A nanobody against a Dabb family protein

The target is a Dabb family protein from Kiritimatiellota, possibly a single domain of it. The site is a helical surface and the strand beside it.

Target sequence: MIKHIVIWTMKEEATLEQKTEMKNRLEALDGKVSELRKIEVGIDDDSGTISLTSEFDSIDDLNAYQEHPDHQAVVGLVRTLVCSRIACDYTA

Starting nanobody: QVKLQQSGGGLVQPGGSLRLSCAASESSFSVNYMGWYRQAPGNQRELVATIARSGVTYYADSVKGRFTISRDNAKNTVYLQMNNLEPGDTAVYYCNLDLYIAGRGELFYWGQGTQVTVSS

Computed backbone of the complex, before any changes:
Amino acid sequence: MIKHIVIWTMKEEATLEQKTEMKNRLEALDGKVSELRKIEVGIDDDSGTISLTSEFDSIDDLNAYQEHPDHQAVVGLVRTLVCSRIACDYTA
Amino acid sequence: QVKLQQSGGGLVQPGGSLRLSCAASESSFSVNYMGWYRQAPGNQRELVATIARSGVTYYADSVKGRFTISRDNAKNTVYLQMNNLEPGDTAVYYCNLDLYIAGRGELFYWGQGTQVTVSS
């Protein structure tokens, strides 16, 4: 079991509507990307961050998810809204 | 400080071709994803193409079959070959690099943009 945890620092100009779209687009990958077991996205307006929690059976599945066309389309939106990204990947 | 140097834009007639390039000036960083975005006046910036470190590519539907993204990992340079250009491709094109910095994670850097104009 691989846990993939991501925190993005959002651009100051990103609106709540844009942040909500980002959350919804990321969570919609559930059921579209077969390697993705679980996904949850949280918005923390106080800190200006968005977090993602996800699970995969293996590192290979995580890598396949990251390169999946549906994920790449969502990353296109994400990169217009964020300043930085930190990830923590661990075996559970 | 990372500097991105974009080149290759300009004015071209419909059906013409242009090649854009974007190079990172610093060699001490690891580049995971490289991509091209564009923004026409009055519109939001939109994704055109991305390329992973592995070479896997993604293209927006509006450019599939006409545009080709490529990268040179040794030079931290990304390219966009644009063929069969249409008036709807007129925009400012921006490169985007995803740079890994130990202790800071991944930082997203944007080029200054280059104008592409497709006009008869």
């Amino acid at each position: 079991m691989i846990k993939h945890i991501v925190i993005w620092t959002m651009k100051e100009e990103a609106t709540l509507e844009q942040k909500t779209e980002m959350k919804n687009r990321l969570e919609a990958l559930d059921g579209k990307v077969s390697e993705l077991r679980k996904i949850e996205v949280g918005i923390d307006d106080d800190s200006g961050t968005i977090s993602l929690t996800s699970e995969f059976d293996s590192i290979d599945d995580l890598n396949a998810y990251q390169e999946h066309p549906d994920h790449q389309a969502v990353v296109g939106l994400v990169r217009t809204l964020v300043c930085s990204r930190i990830a923590c990947d661990y075996t559970a | 400080q990372v500097k991105l140097q974009q080149s290759g834009g300009g004015l071209v007639q419909p059906g013409g071709s242009l090649r854009l390039s974007c190079a990172a000036s610093e060699s001490s960083f690891s580049v995971n994803y490289m991509g091209w975005y564009r923004q026409a006046p009055g519109n939001q910036r939109e994704l055109v193409a991305t390329i992973a470190r592995s070479g896997v590519t993604y293209y927006a539907d509006s450019v599939k079959g006409r545009f080709t993204i490529s990268r040179d990992n040794a030079k931290n340079t990304v390219y966009l070959q644009m063929n069969n250009l249409e008036p709807g491709d007129t925009a400012v094109y921006y490169c985007n690099l995803d740079l890994y910095i130990a202790g800071r994670g991944e930082l997203f850097y944007w080029g200054q943009g280059t104008q592409v104009t497709v006009s008869s």

Numbering runs sequentially along each chain, without an antibody scheme. All structures and outcomes here are predictions, unverified by experiment. Initially, the binder's CDR2 lies near target E67 and Q72, while its CDR3 reaches target R79 and the strand around R85. Each mutant is compared with the baseline, the best design so far.

Y58R+E106L is predicted to destabilize the complex greatly. In the baseline, CDR2's Y58 rests against target P69, Q72 and A73, and CDR3's E106 forms a salt bridge and backbone hydrogen bond with target R85. The mutant cannot be placed reliably; losing either the ring or the charge could be responsible.

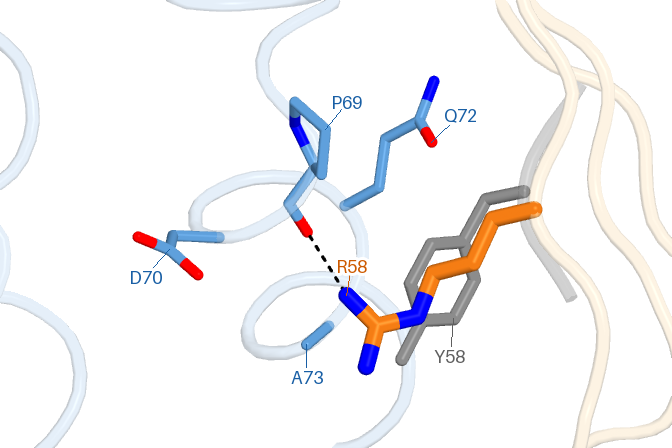
Y58R beside target P69, Q72 and A73, with the old side chain gray, the new one orange and target residues blue. Dashes in these pictures mark polar contacts in a single prediction; the text counts only contacts that most of the models share.

D98F+G105L, both in CDR3, is far inferior by the score and also yields no dependable pose. Binder G105 only grazes target R85, whereas D98 forms a salt bridge with target R79 that phenylalanine cannot supply.

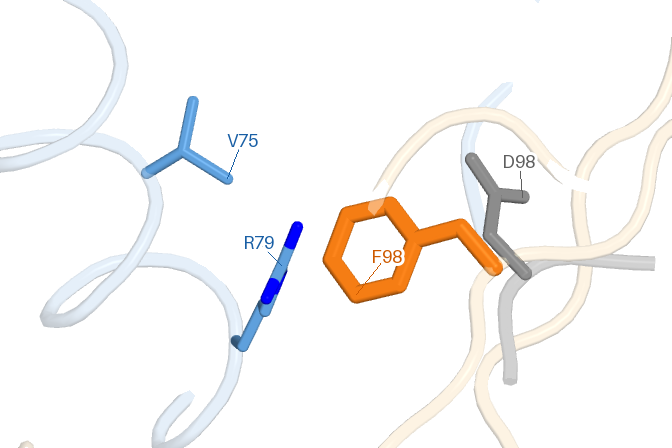
D98F with target V75 and R79.

M34D+V56I is expected to help and becomes the baseline. CDR1 position 34 has no persistent target contact either way, and the larger isoleucine in CDR2 leans on target E67 as valine did. Binder Y33 trades its packing against target R79 for a backbone hydrogen bond to it and contact with V75. Neither substitution can be credited alone.

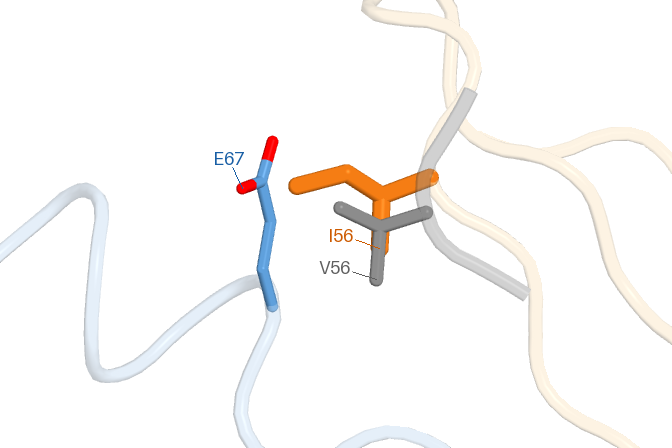
V56I next to target E67.

D98V+L107V, in CDR3, is computed to be unfavorable. V98 still touches target R79 but cannot pair with its charge, and binder N96 and Y33 lose their hydrogen bonds to that arginine. V107 only brushes the target strand where leucine lay against S84. Weaker polar support for R79 is a plausible cause.

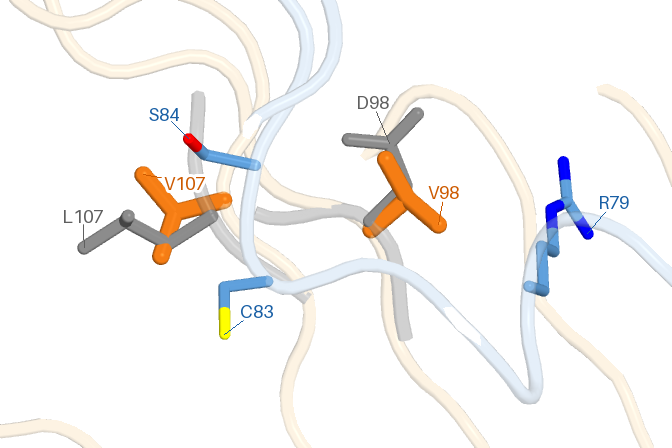
D98V+L107V with target R79, C83 and S84.

S54N+E106A is predicted to be strongly deleterious. CDR2's S54 hydrogen-bonds to target E67 in the baseline, something asparagine could also do, but alanine cannot replace E106's salt bridge to target R85. With no reliable pose, that explanation remains an inference.

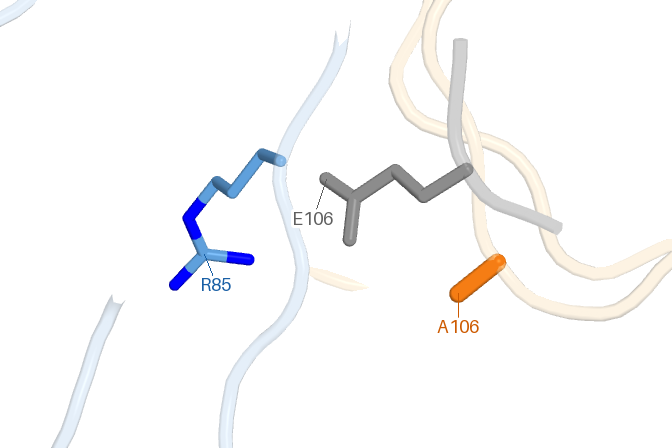
E106A beside target R85.

A52T+G105L is predicted to stabilize the complex and is carried forward. In CDR2, T52 lightly touches target Q72 as well as E67, which alanine already grazed. L105 reaches target S84, where glycine had no lasting contact, perhaps adding useful buried surface. Since leucine is tolerated here, D98F looks the likelier cause of the earlier loss.

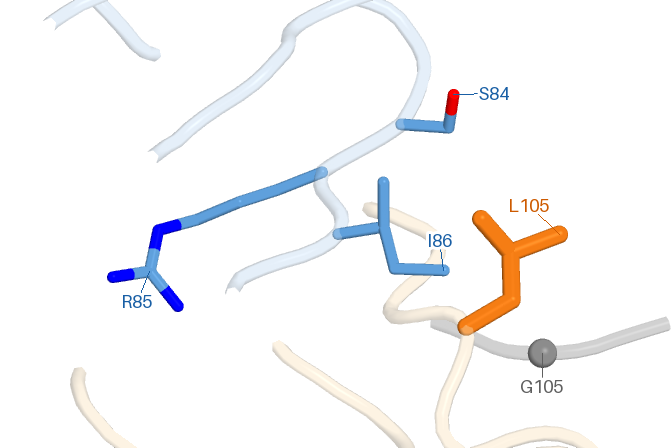
G105L with target S84, R85 and I86.

Y58W+E106N is expected to hurt badly. The bulkier tryptophan keeps target Q72 but loses P69 and A73. N106 retains the backbone hydrogen bond to target R85 without the packing or salt bridge, and binder F108 lets go of target C83. Contacts gained by binder Y37 and T52 apparently do not compensate.

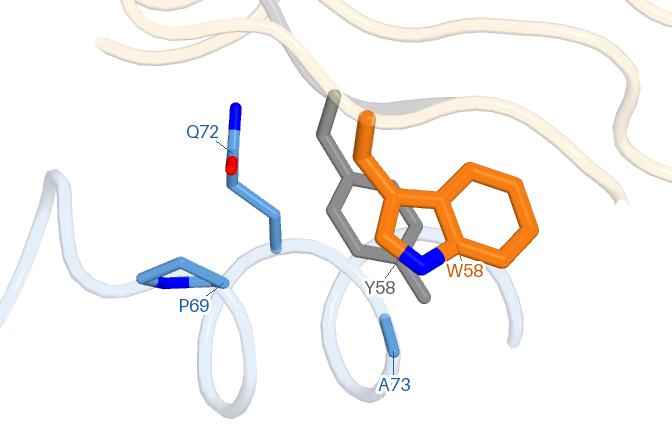
Y58W with target P69, Q72 and A73.

By the score, Y58S+F108Q is far inferior. Serine is too short to do more than skim target P69 and Q72. CDR3's F108 spans target R79 and V82 through R85, with a backbone hydrogen bond to C83, whereas glutamine keeps only R79. Both substitutions remove a broad aromatic surface, and either could be costly.

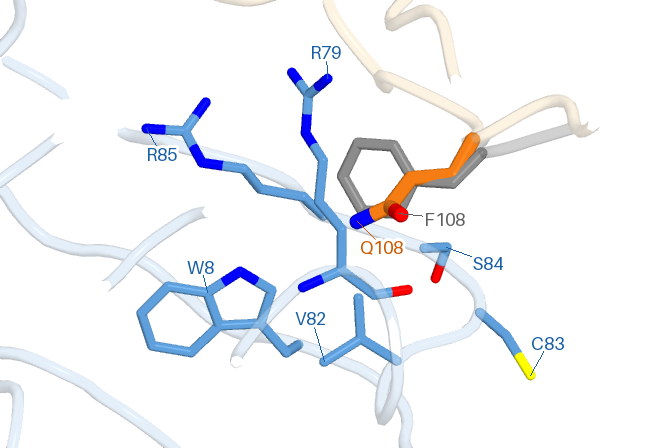
F108Q with target W8, R79 and V82 through R85.

N96M, in CDR3, is computed to be highly unfavorable. Methionine still lies against target R79 but gives up asparagine's hydrogen bond. Binder Y33 also loses its hydrogen bond to the target Q66 backbone and its contacts with H71 and V75. This lone substitution suggests that a compact polar group both holds the arginine and leaves Y33 well seated.

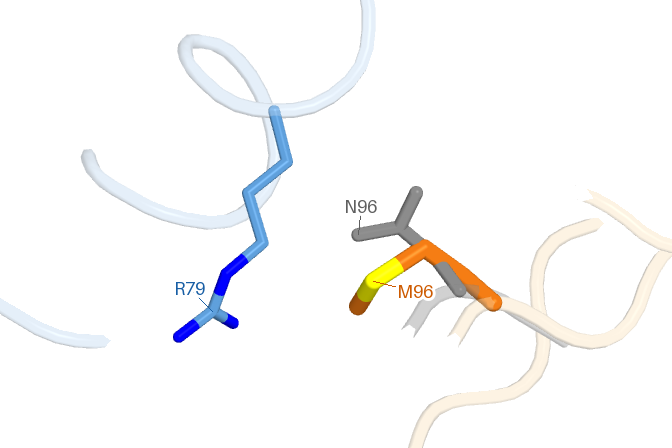
N96M against target R79.

I56V+L107G is predicted to be neutral, and the baseline stays. Valine sits against target E67, which isoleucine by now only grazes, while G107 abandons target S84. Binder E106 also loses its contacts with target R85, salt bridge included. The contacts do not explain why this costs so little, and they caution against calling that bridge indispensable.

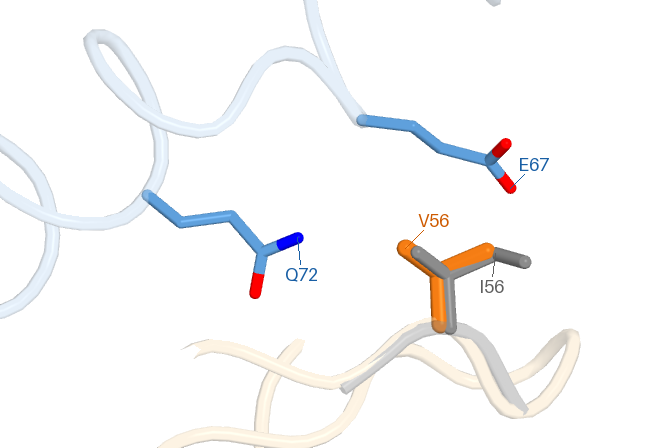
I56V near target E67 and Q72.

S54N+R104T is superior by the score and becomes the baseline. N54 preserves the hydrogen bond to target E67. In CDR3, T104 skims target R85 and I86 as arginine did, plus A87, while binder L107 loses S84. These small shifts do not explain the gain, but tolerance of N54 points to E106A in the earlier pairing.

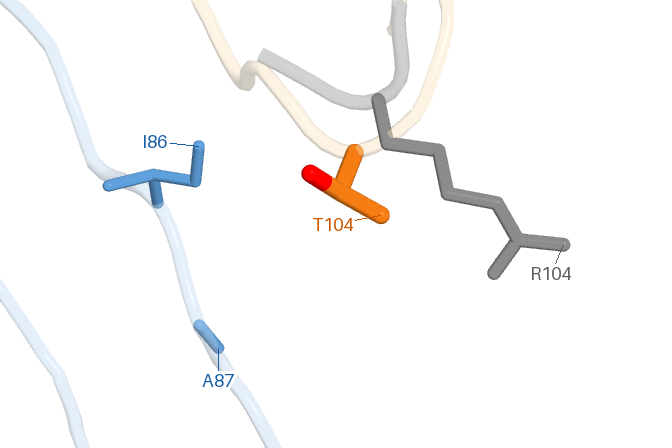
R104T with target I86 and A87.

T50W+L105R is predicted to destabilize the complex severely, leaving no trustworthy pose. CDR2's T50 hydrogen-bonds to target Q72, and tryptophan may be too large for that spot. L105 lightly touches target S84 and R85, so arginine there could also bring like charges together.

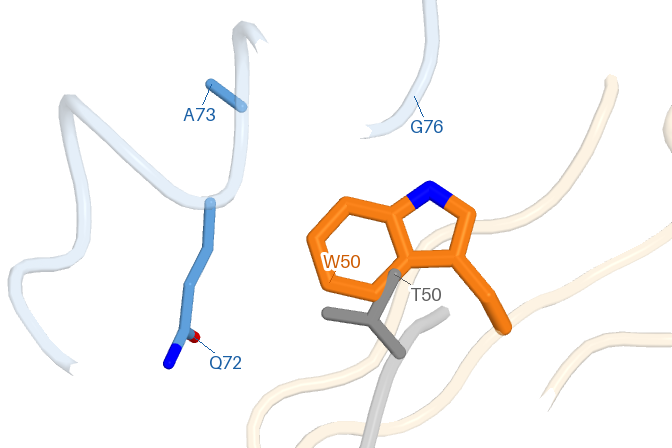
T50W with target Q72, A73 and G76.

L105I+F108L is expected to hurt considerably. I105 remains peripheral, brushing target R85 and I86. L108 holds target R79 and V82 but no longer covers C83, S84 or R85, and binder Y33 loses target Q72. The retreat at position 108 suggests that hydrophobicity cannot replace the ring's reach, though the substitutions are not separated.

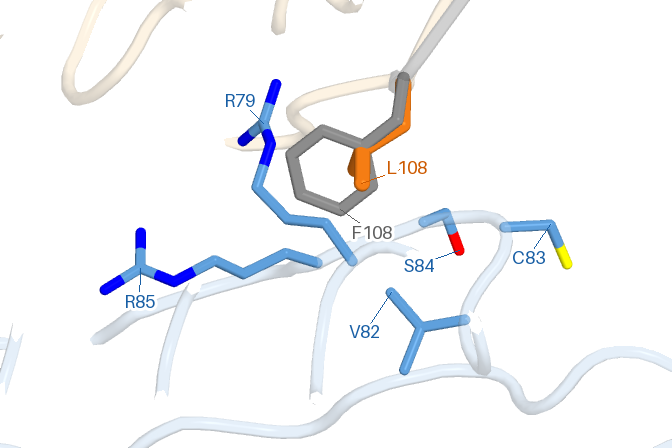
F108L with target R79 and V82 through R85.

I101P+T104R, both in CDR3, is computed to make little difference and is not kept. Position 101 stays clear of the target, and the restored arginine merely grazes target R85 and I86. Binder N32 gains a backbone hydrogen bond to target R79, and T52 settles against E67, without evident benefit.

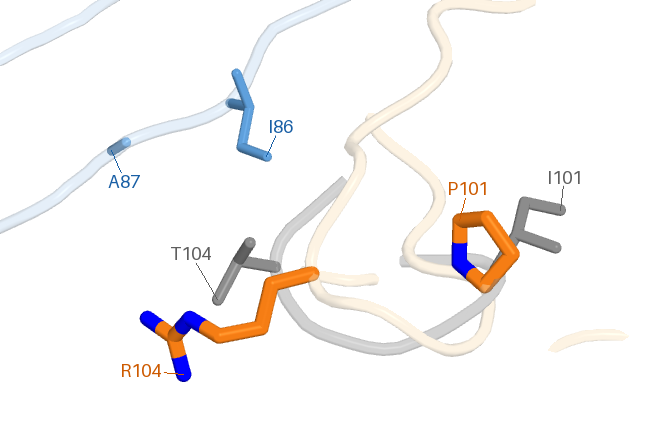
I101P+T104R with target I86 and A87.

F108Q alone is predicted to be strongly deleterious. Glutamine keeps target R79 and hydrogen-bonds to the V82 backbone, but surrenders the packing along V82 through R85. This isolates position 108, where a new polar bond apparently cannot repay the loss of a flat, nonpolar surface.

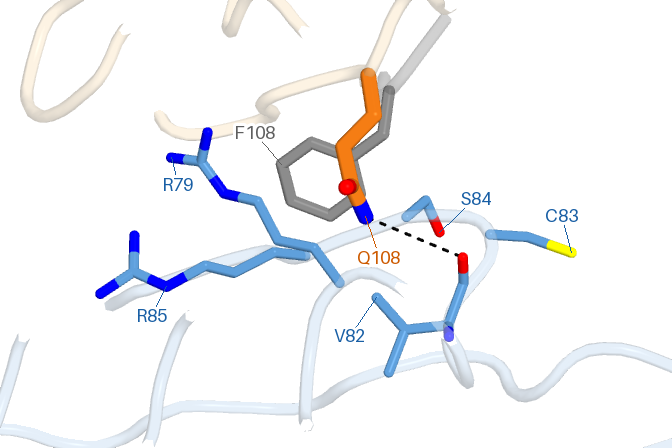
F108Q beside target R79 and V82 through R85.

T50N is computed to be favorable and is carried forward. Asparagine keeps threonine's hydrogen bond to target Q72, while the binder's framework Y37 gains contact with target R79 and T52 with E67. The amide may allow the same bond in a geometry that seats the surrounding residues better.

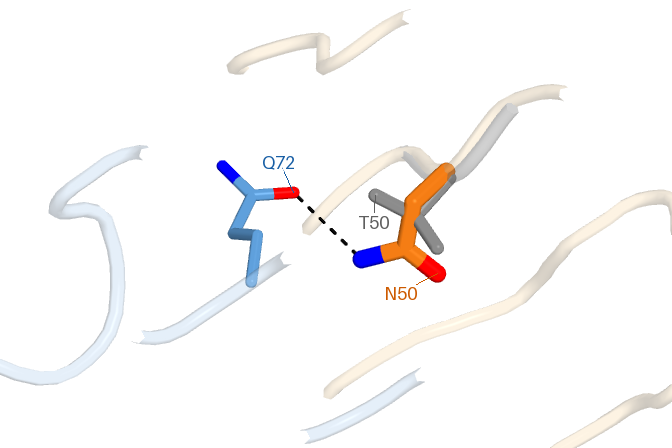
T50N next to target Q72.

T52K+F108T is far inferior by the score, and the mutant has no credible placement. Lysine replaces a threonine resting on target E67 and might have paired with its charge. T108, however, cannot span the strand as phenylalanine does, consistent with the other losses at that position.

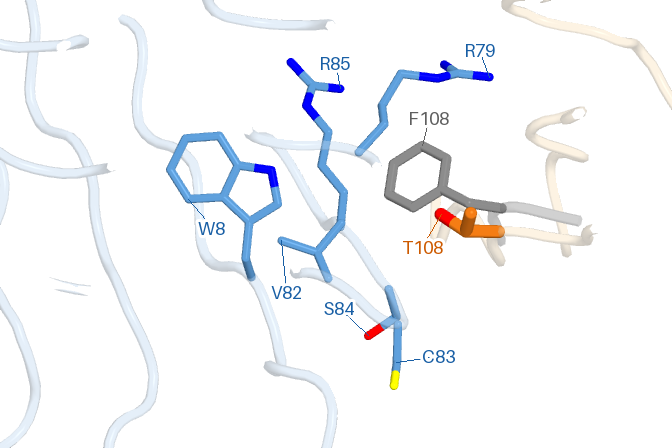
F108T with target W8, R79 and V82 through R85.

The best design carries M34D+T50N+A52T+S54N+V56I+R104T+G105L. It is far superior to the start by the score, and its interface is predicted with confidence.

Final nanobody: QVKLQQSGGGLVQPGGSLRLSCAASESSFSVNYDGWYRQAPGNQRELVANITRNGITYYADSVKGRFTISRDNAKNTVYLQMNNLEPGDTAVYYCNLDLYIAGTLELFYWGQGTQVTVSS

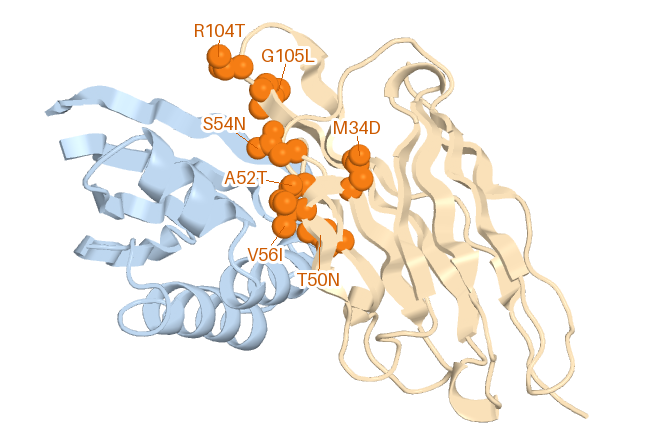
The final complex, with the target pale blue, the binder pale orange and side chains that differ from the start as orange spheres.

The predictions favor a binder that surrounds target R79 and covers the neighboring strand. The clearest preferences are phenylalanine at binder position 108, for broad packing, and asparagine at 96, for a hydrogen bond to R79. Acidic D98 and E106, facing target R79 and R85, and Y58, over target P69, Q72 and A73, also look worth keeping, although they were only changed in pairs and E106's bridge was once lost without a predicted penalty.

Along the helical surface, the models favor modest polar side chains, with binder N50 bonding to target Q72 and N54 to E67. Binder Y33 and framework Y37 and L47 add packing but were never varied. Positions 56, 101, 104 and 107 appear more forgiving. The predictions argue against shrinking the ring at 108, making 96 nonpolar and, less certainly, removing either acid, replacing Y58 or crowding position 50.